Client: My target is a DUF1579 domain-containing protein from Cystobacterineae: MKRFQWYVMGSVLTAGLLGVAHEAAGEAPAAEPSMISQCKPSMLKGHYVYATDGYIVRGSEQIPFAEAGHDFFPGDGTLTGWATDSTNGEITRSAYSGTYTLDADCSGTMTIIDNSGDTTHFDFFVTKNGATITYIQTDAGYVSSAFEVRRD

My starting design is a 70-residue minibinder: MFDEFSSSSDVDGLSQEELQAYFARALVKLQKLPAEYKKYIDPAFKAVMKAEKTGDLSDMKKVARELVSL

Predicted complex (target, then binder):
């Protein structure tokens, strides 16, 4: 997959990012209980569809890409998904898994893991009913944002 | 090793949602394990996609039985 190859080359540079499995960024130690507890990881539950587009910056070169896909969220801080990607006009189809944290302020982070174990990273923001997600890729050299909605 | 991701080692009784939740957790672990475990990744993804598209859980149950026995 061409998008997979590009991410693999970029993602490897974040090798020190092994956020320990028990260290959830979504654990807000000082959160005001009832007034700011509007979001939690379990509200992302069910099937979602998304689209993203952007480009990869490599030196002076900008490589366009777009992707549309489907995510399944069990509600436990994990997901699986599959997508079709067009990178510089080359189509690939892939499946992936991932993990996320979601803070009470309805922001969070997500890591997507491809078949090779390489990772891509996102900051995301969720409506308080969990129906809509916006996210942006945080890997160096990627300029990409996405809109995702609950399908059912 | 993978039985910790299910409340039951008898995967035949799990619903589609329970099996998909099991695979969401199991796939995260599989992606981080040594290369001899990679043979389960593609079958697991294909089984999930088949269940999503058709409602046929047979491949998910087959792969899950193999995984919980590891």
């Amino acid at each position: 997959m061409k998008r997979f190859q590009w991410y693999v080359m970029g993602s490897v540079l974040t090798a020190g990012l092994l956020g320990v499995a028990h260290e959830a960024a979504g654990e807000a130690p000082a959160a005001e209980p009832s007034m700011i507890s509007q979001c939690k990881p379990s509200m992302l539950k069910g099937h979602y569809v998304y689209a993203t587009d952007g480009y990869i910056v490599r030196g002076s070169e900008q490589i366009p890409f777009a992707e549309a896909g489907h995510d399944f969220f069990p509600g436990d801080g994990t997901l699986t998904g599959w997508a079709t990607d067009s990178t510089n006009g080359e189509i690939t189809r892939s499946a992936y898994s991932g993990t996320y944290t979601l803070d009470a302020d309805c922001s969070g982070t997500m890591t997507i893991i491809d078949n090779s174990g390489d990772t891509t990273h996102f900051d995301f923001f969720v409506t308080k009913n969990g129906a809509t997600i916006t996210y942006i890729q945080t890997d160096a050299g990627y300029v990409s944002s996405a809109f995702e909605v609950r399908r059912d | 090793m993978f039985d910790e991701f299910s409340s039951s080692s008898d995967v035949d009784g799990l619903s589609q949602e329970e099996l998909q939740a099991y695979f969401a957790r199991a796939l995260v672990k599989l992606q981080k394990l040594p290369a001899e475990y990679k043979k389960y990744i593609d079958p697991a993804f294909k089984a999930v996609m088949k269940a999503e598209k058709t409602g046929d859980l047979s491949d998910m149950k087959k792969v899950a039985r193999e995984l919980v026995s590891l």

How does it sit?

Consultant: Every structure and binding outcome here is computed, not measured. The binder lays two helices across the target's strands and adjoining loops. Helix 1 runs past target Phe72, Pro74, Asp76, Thr99 and Ile113, while helix 2 meets target His47, Trp82, Ala95 to Ser97, and Asn115.

Client: Step 1 makes p.Ala24Ser and p.Gln31His in helix 1. Ala24 touches target Pro74; Gln31 touches target Ile113 and hydrogen-bonds to Ser97 and the Asp114 backbone. Does this at least match the start?

Consultant: Yes, it is predicted to far surpass it, becoming the running best. Ser24 keeps target Pro74 and adds hydrogen bonds to Thr78 and the Leu79 backbone, while His31 rests against target Ile113 and Asn115. The small hydroxyl plausibly anchors the helix, though either mutation could be responsible.

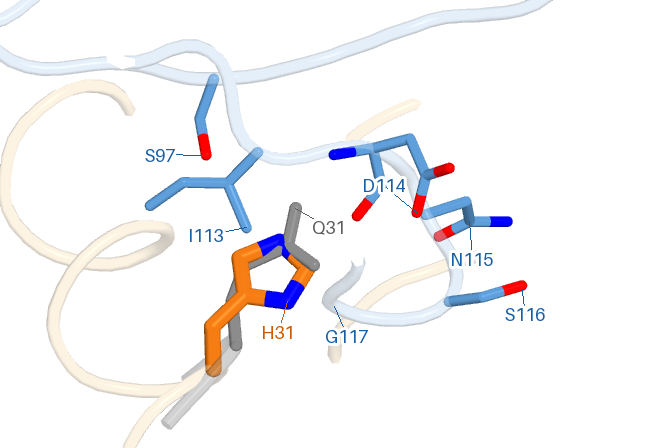
The p.Gln31His site, with the old side chain gray, the new one orange, and target residues including Ser97, Ile113 and Asn115 blue. Here and below, any dashes link polar atoms that lie close in one sampled model; the discussion ignores those that don't recur across predictions.

Client: Step 2 is p.His31Leu, at that contact with target Ile113 and Asn115. Which way does it push binding?

Consultant: Sharply downward in the prediction, with no reliable placement. Leucine is hydrophobic and cannot hydrogen-bond through its side chain, so this site may need histidine's polarity or flat shape.

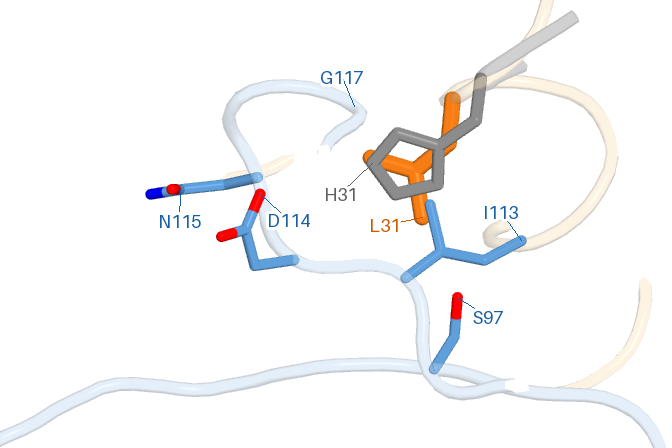
The p.His31Leu site beside target Ile113, Asp114 and Asn115.

Client: Step 3 combines p.Ala21Gly, p.Asp42Thr, p.Phe45Val and p.Glu52Ile. The originals meet, respectively, target Pro74; Asn115; Ala95 to Ser97 plus Asn115; and His47 plus Trp82. Is it worth synthesizing for tighter binding?

Consultant: No, it is expected to bind far worse. No convincing complex emerges. Glycine may loosen helix 1, and beta-branched residues helix 2, but their effects are inseparable.

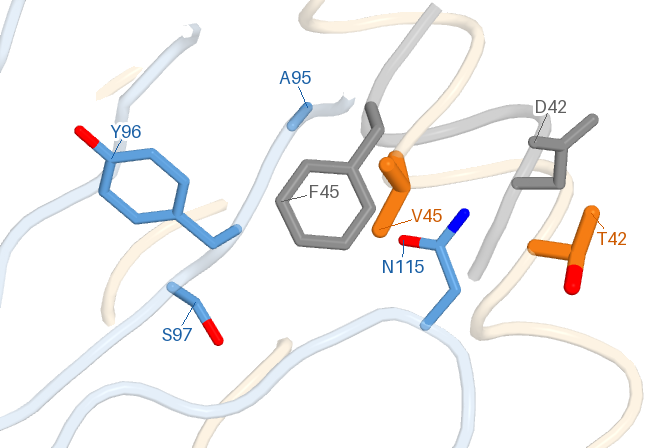
The p.Phe45Val and p.Asp42Thr sites beside target Ala95, Tyr96, Ser97 and Asn115.

Client: Step 4 is p.Val48Ser, at a helix 2 position without consistent target contact. Is it beneficial for engagement?

Consultant: No, it is predicted to be detrimental. Ser48 reaches target Trp82, and binder Glu52 gains a salt bridge to target Arg151. Those gains don't explain the decline; perhaps valine supports the binder's own packing.

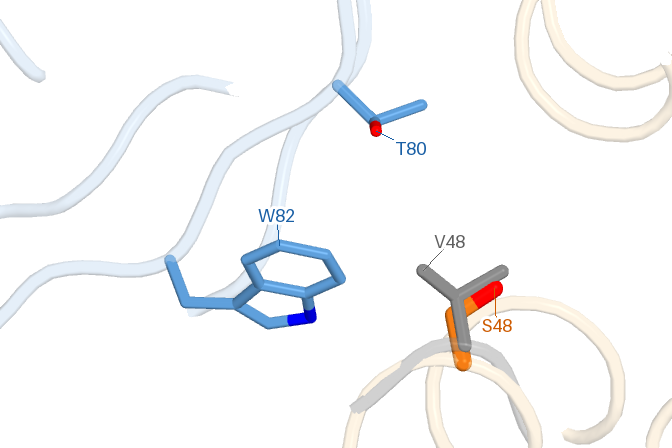
The p.Val48Ser site beside target Thr80 and Trp82.

Client: Step 5 pairs p.Gln20Phe with p.Glu52Asp. Gln20 lies against target Phe72; Glu52 hydrogen-bonds to target His47 and touches Trp82. Is this at least as good as the running best?

Consultant: No, its predicted binding falls far short, and its position is unresolved. The shorter aspartate might miss target His47, or phenylalanine might crowd the interface.

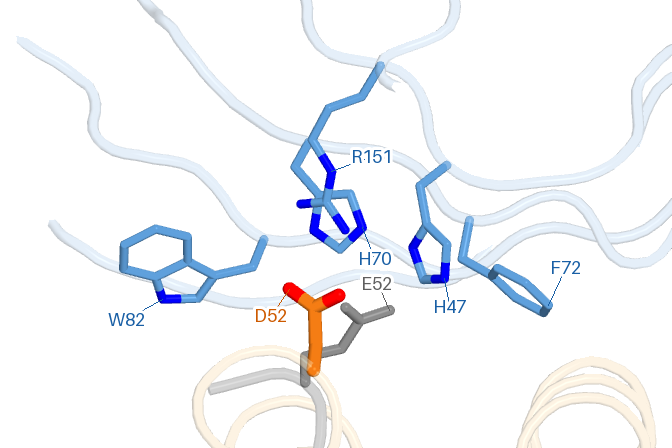
The p.Glu52Asp site beside target His47, His70 and Trp82.

Client: Step 6 makes p.Glu17Asp and p.Glu52Leu. Glu17, in helix 1, grazes target Phe72, and Glu52 meets target His47 and Trp82. Where does binding go?

Consultant: Far downward, as modelled. Asp17 settles against target Phe72, binder Ile41 against target Asn115, and Leu52 against target Trp82. The hydrogen bond to target His47 disappears, and extra packing may not compensate.

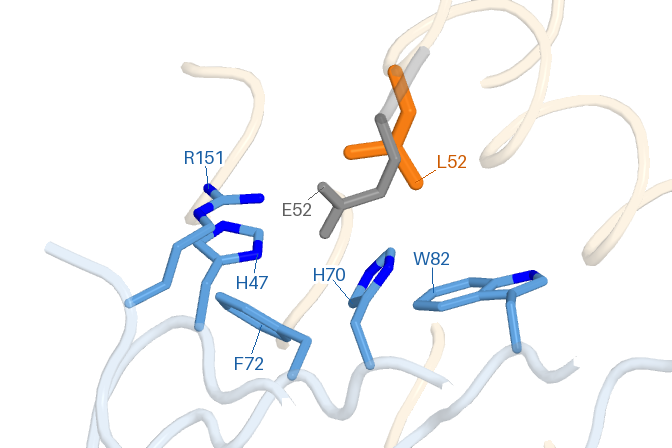
The p.Glu52Leu site beside target His47, Phe72 and Trp82.

Client: Step 7 brings p.Asp42Pro and p.Glu52Lys, replacing the hydrogen-bond partners of target Asn115 and His47. Should I make it for tighter binding?

Consultant: No, predicted binding is much weaker, without a credible docking arrangement. Proline could distort helix 2, and the charge reversal may be unwelcome near target His47.

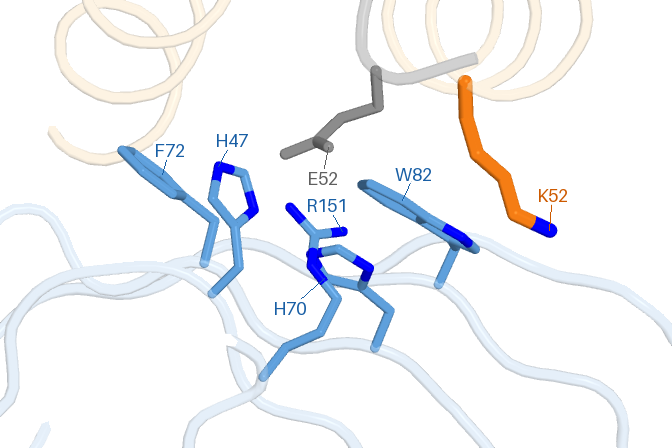
The p.Glu52Lys site beside target His47, Trp82 and Arg151.

Client: Step 8 is p.Ile41Tyr in helix 2, where isoleucine just brushes target Asn115. Does it help engagement?

Consultant: No, it is computed to be very harmful. The binder finds no dependable position, possibly because the larger ring crowds that target loop.

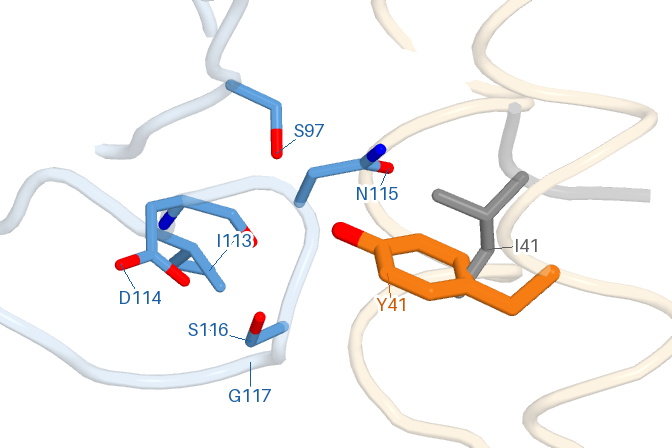
The p.Ile41Tyr variant overlaid on the earlier pose, near target Ile113 and Asn115.

Client: Step 9 joins p.Val28Gln and p.Glu52Trp. Val28 covers target Thr99, while Glu52 meets target His47 and Trp82. Does it hold level with the running best?

Consultant: No, the prediction puts it far below, with no trustworthy geometry. Losing a compact hydrophobic contact could matter, as could exchanging a carboxylate for a bulky ring.

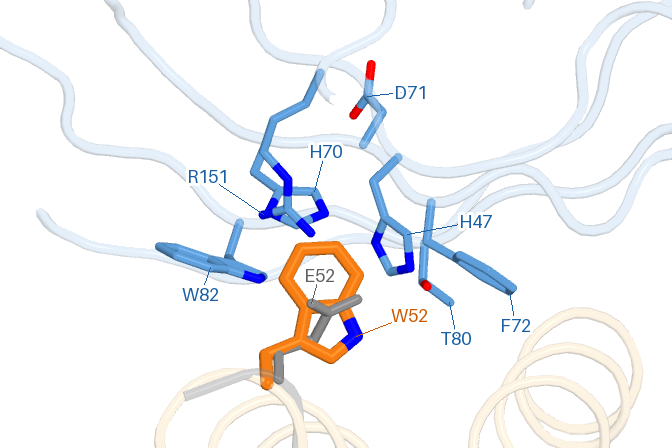
The p.Glu52Trp site overlaid on the earlier pose, near target His47, His70 and Trp82.

Client: Step 10 is p.Phe45Leu. That helix 2 ring lies on target Ala95, Tyr96, Ser97 and Asn115. In which direction does binding move?

Consultant: Upward in the prediction, so Leu45 joins Ser24 and His31 in the running best. Leucine keeps those contacts except target Ser97, which binder Leu27 now covers. Binder Glu17 gains packing against target Phe72 and a hydrogen bond to His47, while binder His31 leaves target Asn115. A smaller hydrophobe may let both helices settle better.

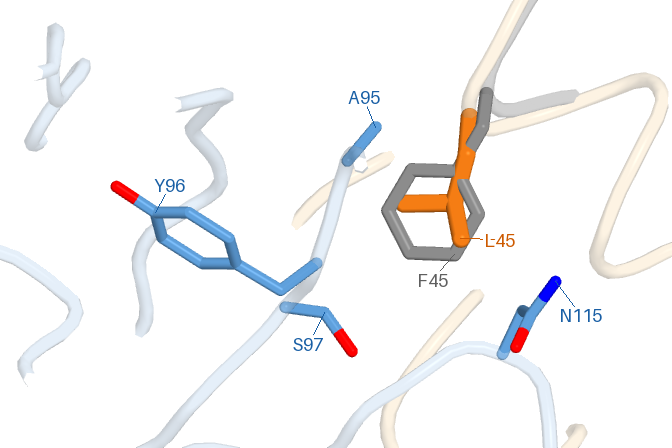
The p.Phe45Leu site beside target Ala95, Tyr96, Ser97 and Asn115.

Client: Step 11 applies p.Ser24Ala and p.His31Gln, restoring the starting residues. Ser24 engages target Pro74, Thr78 and Leu79; His31 touches target Ile113. Is it worth making for affinity?

Consultant: No, expect far weaker binding. Ala24 retains only target Pro74, Gln31 stays on target Ile113, and binder Glu17 loses its bond to target His47. Serine's missing hydrogen bonds are a likely cause, though again both positions change together.

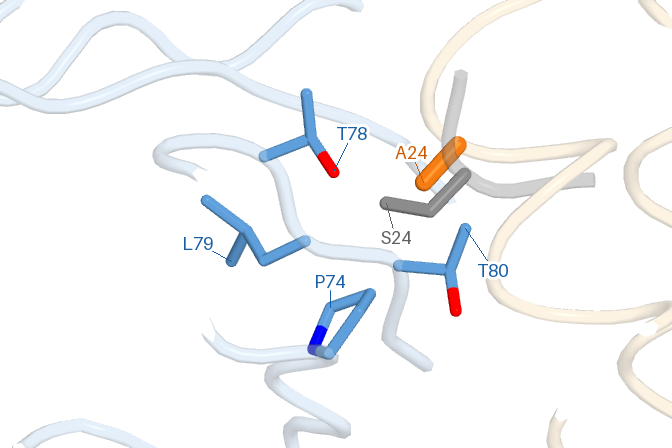
The p.Ser24Ala site beside target Pro74, Thr78 and Leu79.

Client: Step 12 combines p.Gln20Leu, p.Ser24Ala, p.Met49Ala and p.Glu52Lys. The originals meet, respectively, target Phe72; Pro74, Thr78 and Leu79; Trp82; and His47, His70 and Trp82. Is this beneficial?

Consultant: No, it is predicted to be strongly detrimental. Leu20, Ala24 and Ala49 keep their neighbours, while Lys52 touches target His70 and hydrogen-bonds to the Thr80 backbone. Binder Arg25 loses packing against target Asp76. The lost hydrogen bonds to target His47, Thr78 and Leu79 may be the main cost.

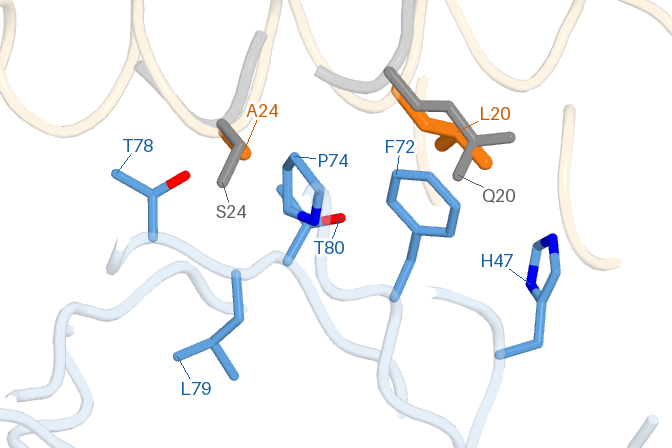
The p.Ser24Ala and p.Gln20Leu sites beside target Phe72, Pro74, Thr78 and Leu79.

Client: Step 13 is p.Val48Tyr, where valine now skims target Thr80. Does it reach the standard of the running best?

Consultant: No, modelled binding falls well short, with no clear bound arrangement. Since serine also fares worse, this position may need a compact hydrophobic side chain.

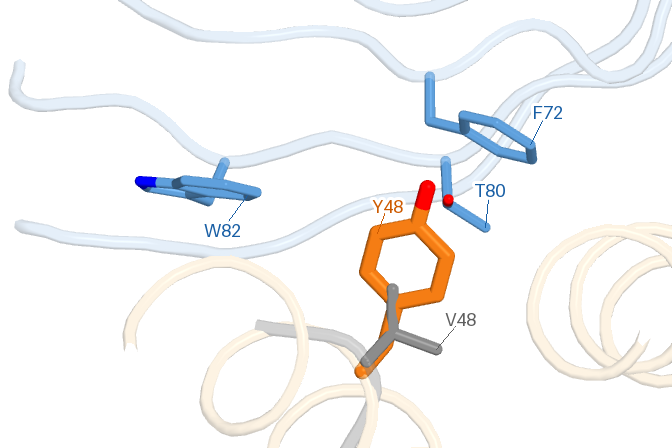
The p.Val48Tyr variant overlaid on the earlier pose, near target Phe72, Thr80 and Trp82.

Client: Step 14 is p.Arg65Lys in helix 3, where arginine has no lasting target contact. Which way does binding shift?

Consultant: Predicted binding stays about level, and the running best keeps Arg65. Lysine also makes no stable contact, so preserving the charge away from the interface probably changes little.

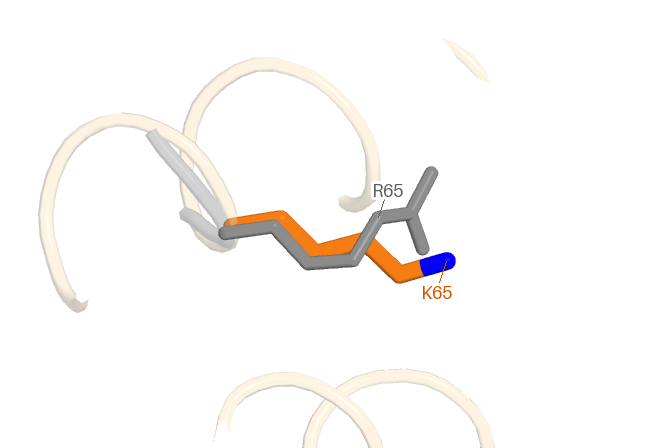
The p.Arg65Lys site, with no target residue near enough to draw.

Client: Step 15 makes p.Glu17Phe, p.Gln20Leu, p.Tyr22Phe and p.Met49Val. Glu17 meets target His47 and Phe72, Gln20 target Phe72, and Met49 target Trp82; Tyr22 has no regular target partner. Is it worth synthesizing for tighter binding?

Consultant: Likely yes: predicted binding improves, and all four enter the running best. Phe17 spans target Lys45, Phe72 and Pro74. Leu20 and Val49 keep their predecessors' aromatic partners, and Phe22 stays uninvolved. Packing against target Asn115 returns for binder His31 and lapses for binder Asp42. Broader hydrophobic coverage around target Phe72 may help, but no mutation is isolated.

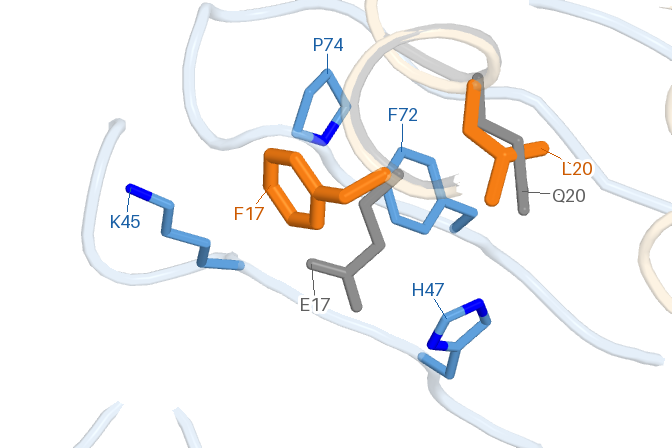
The p.Glu17Phe and p.Gln20Leu sites beside target Lys45, His47, Phe72 and Pro74.

Client: Step 16 combines p.Phe23Asn, p.Arg25His, p.Glu52Asn and p.Lys53Leu. In order, the originals graze target Thr80, form a salt bridge with Asp76, hydrogen-bond to His47 and lean on Trp82. Does engagement benefit?

Consultant: No, it suffers heavily in the prediction. Asn23 has no stable contact, His25 only brushes target Asp76 and Thr78, and Leu53 scarcely reaches target Trp82. Asn52 touches that tryptophan but lacks the bond to target His47. Losing both polar links plausibly contributes.

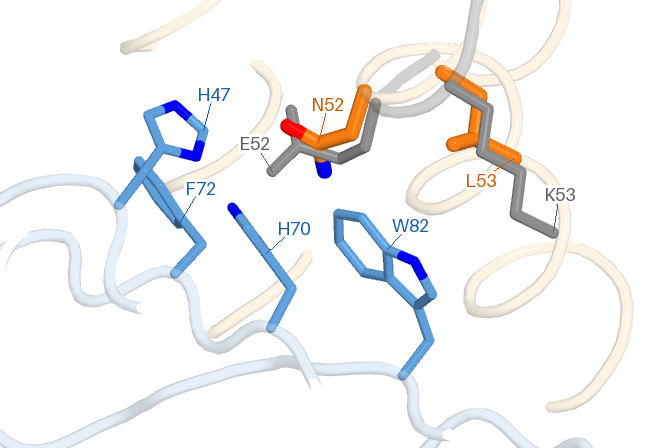
The p.Glu52Asn and p.Lys53Leu sites beside target His47 and Trp82.

Client: Step 17 makes p.Ser24Gln, p.Arg25Leu, p.Ile41Leu and p.Leu45Asn. The originals engage, respectively, target Pro74, Thr78 and Leu79; Asp76; Asn115; and Ala95, Tyr96 and Asn115. Does it match the running best?

Consultant: No, it is predicted to fall far short, and its placement is uncertain. Glutamine may be too long for serine's site, Leu25 cannot form a salt bridge, and Asn45 sacrifices hydrophobic surface; any could contribute.

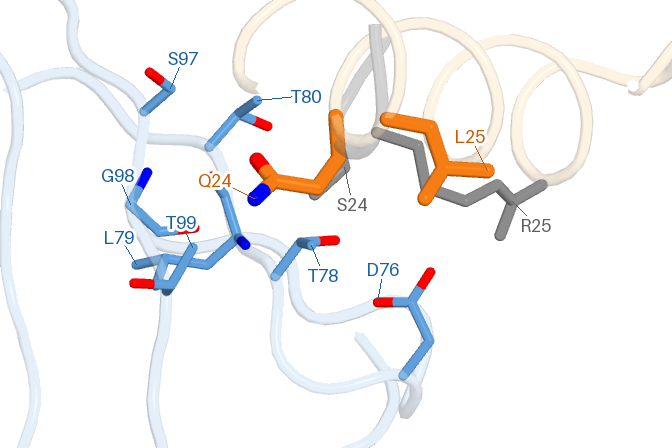
The p.Ser24Gln and p.Arg25Leu sites overlaid on the earlier pose, near target Asp76, Thr78 and Leu79.

Client: Which design comes out best overall?

Consultant: The step 15 design, predicted to bind far better than the start. It carries p.Glu17Phe, p.Gln20Leu, p.Tyr22Phe, p.Ala24Ser, p.Gln31His, p.Phe45Leu and p.Met49Val: MFDEFSSSSDVDGLSQFELLAFFSRALVKLHKLPAEYKKYIDPALKAVVKAEKTGDLSDMKKVARELVSL

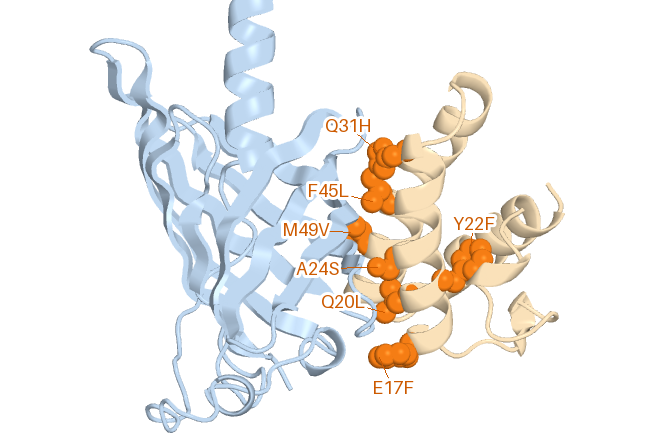
The whole final complex, with the target pale blue, the binder pale orange, and side chains differing from the start as orange spheres.

Client: What does this target want from a binder?

Consultant: The predictions favor hydrophobic packing held in register by polar links. On helix 1, that means Phe17 and Leu20 over target Phe72, a small hydroxyl at Ser24 for target Thr78 and Leu79, Arg25 opposite target Asp76, Val28 on target Thr99, and His31 beside target Ile113 to Asn115.

On helix 2, they favor leucine over phenylalanine at 45, Ile41 and Asp42 at target Asn115, Val49 and Lys53 against target Trp82, and Glu52 reaching target His47. Every variant replacing Glu52 fares far worse, although none changes it alone.

They argue against leucine at binder position 31, tyrosine at 41 or 48, serine at 48, and giving up the hydrogen bonds at 24 and 52 for packing alone.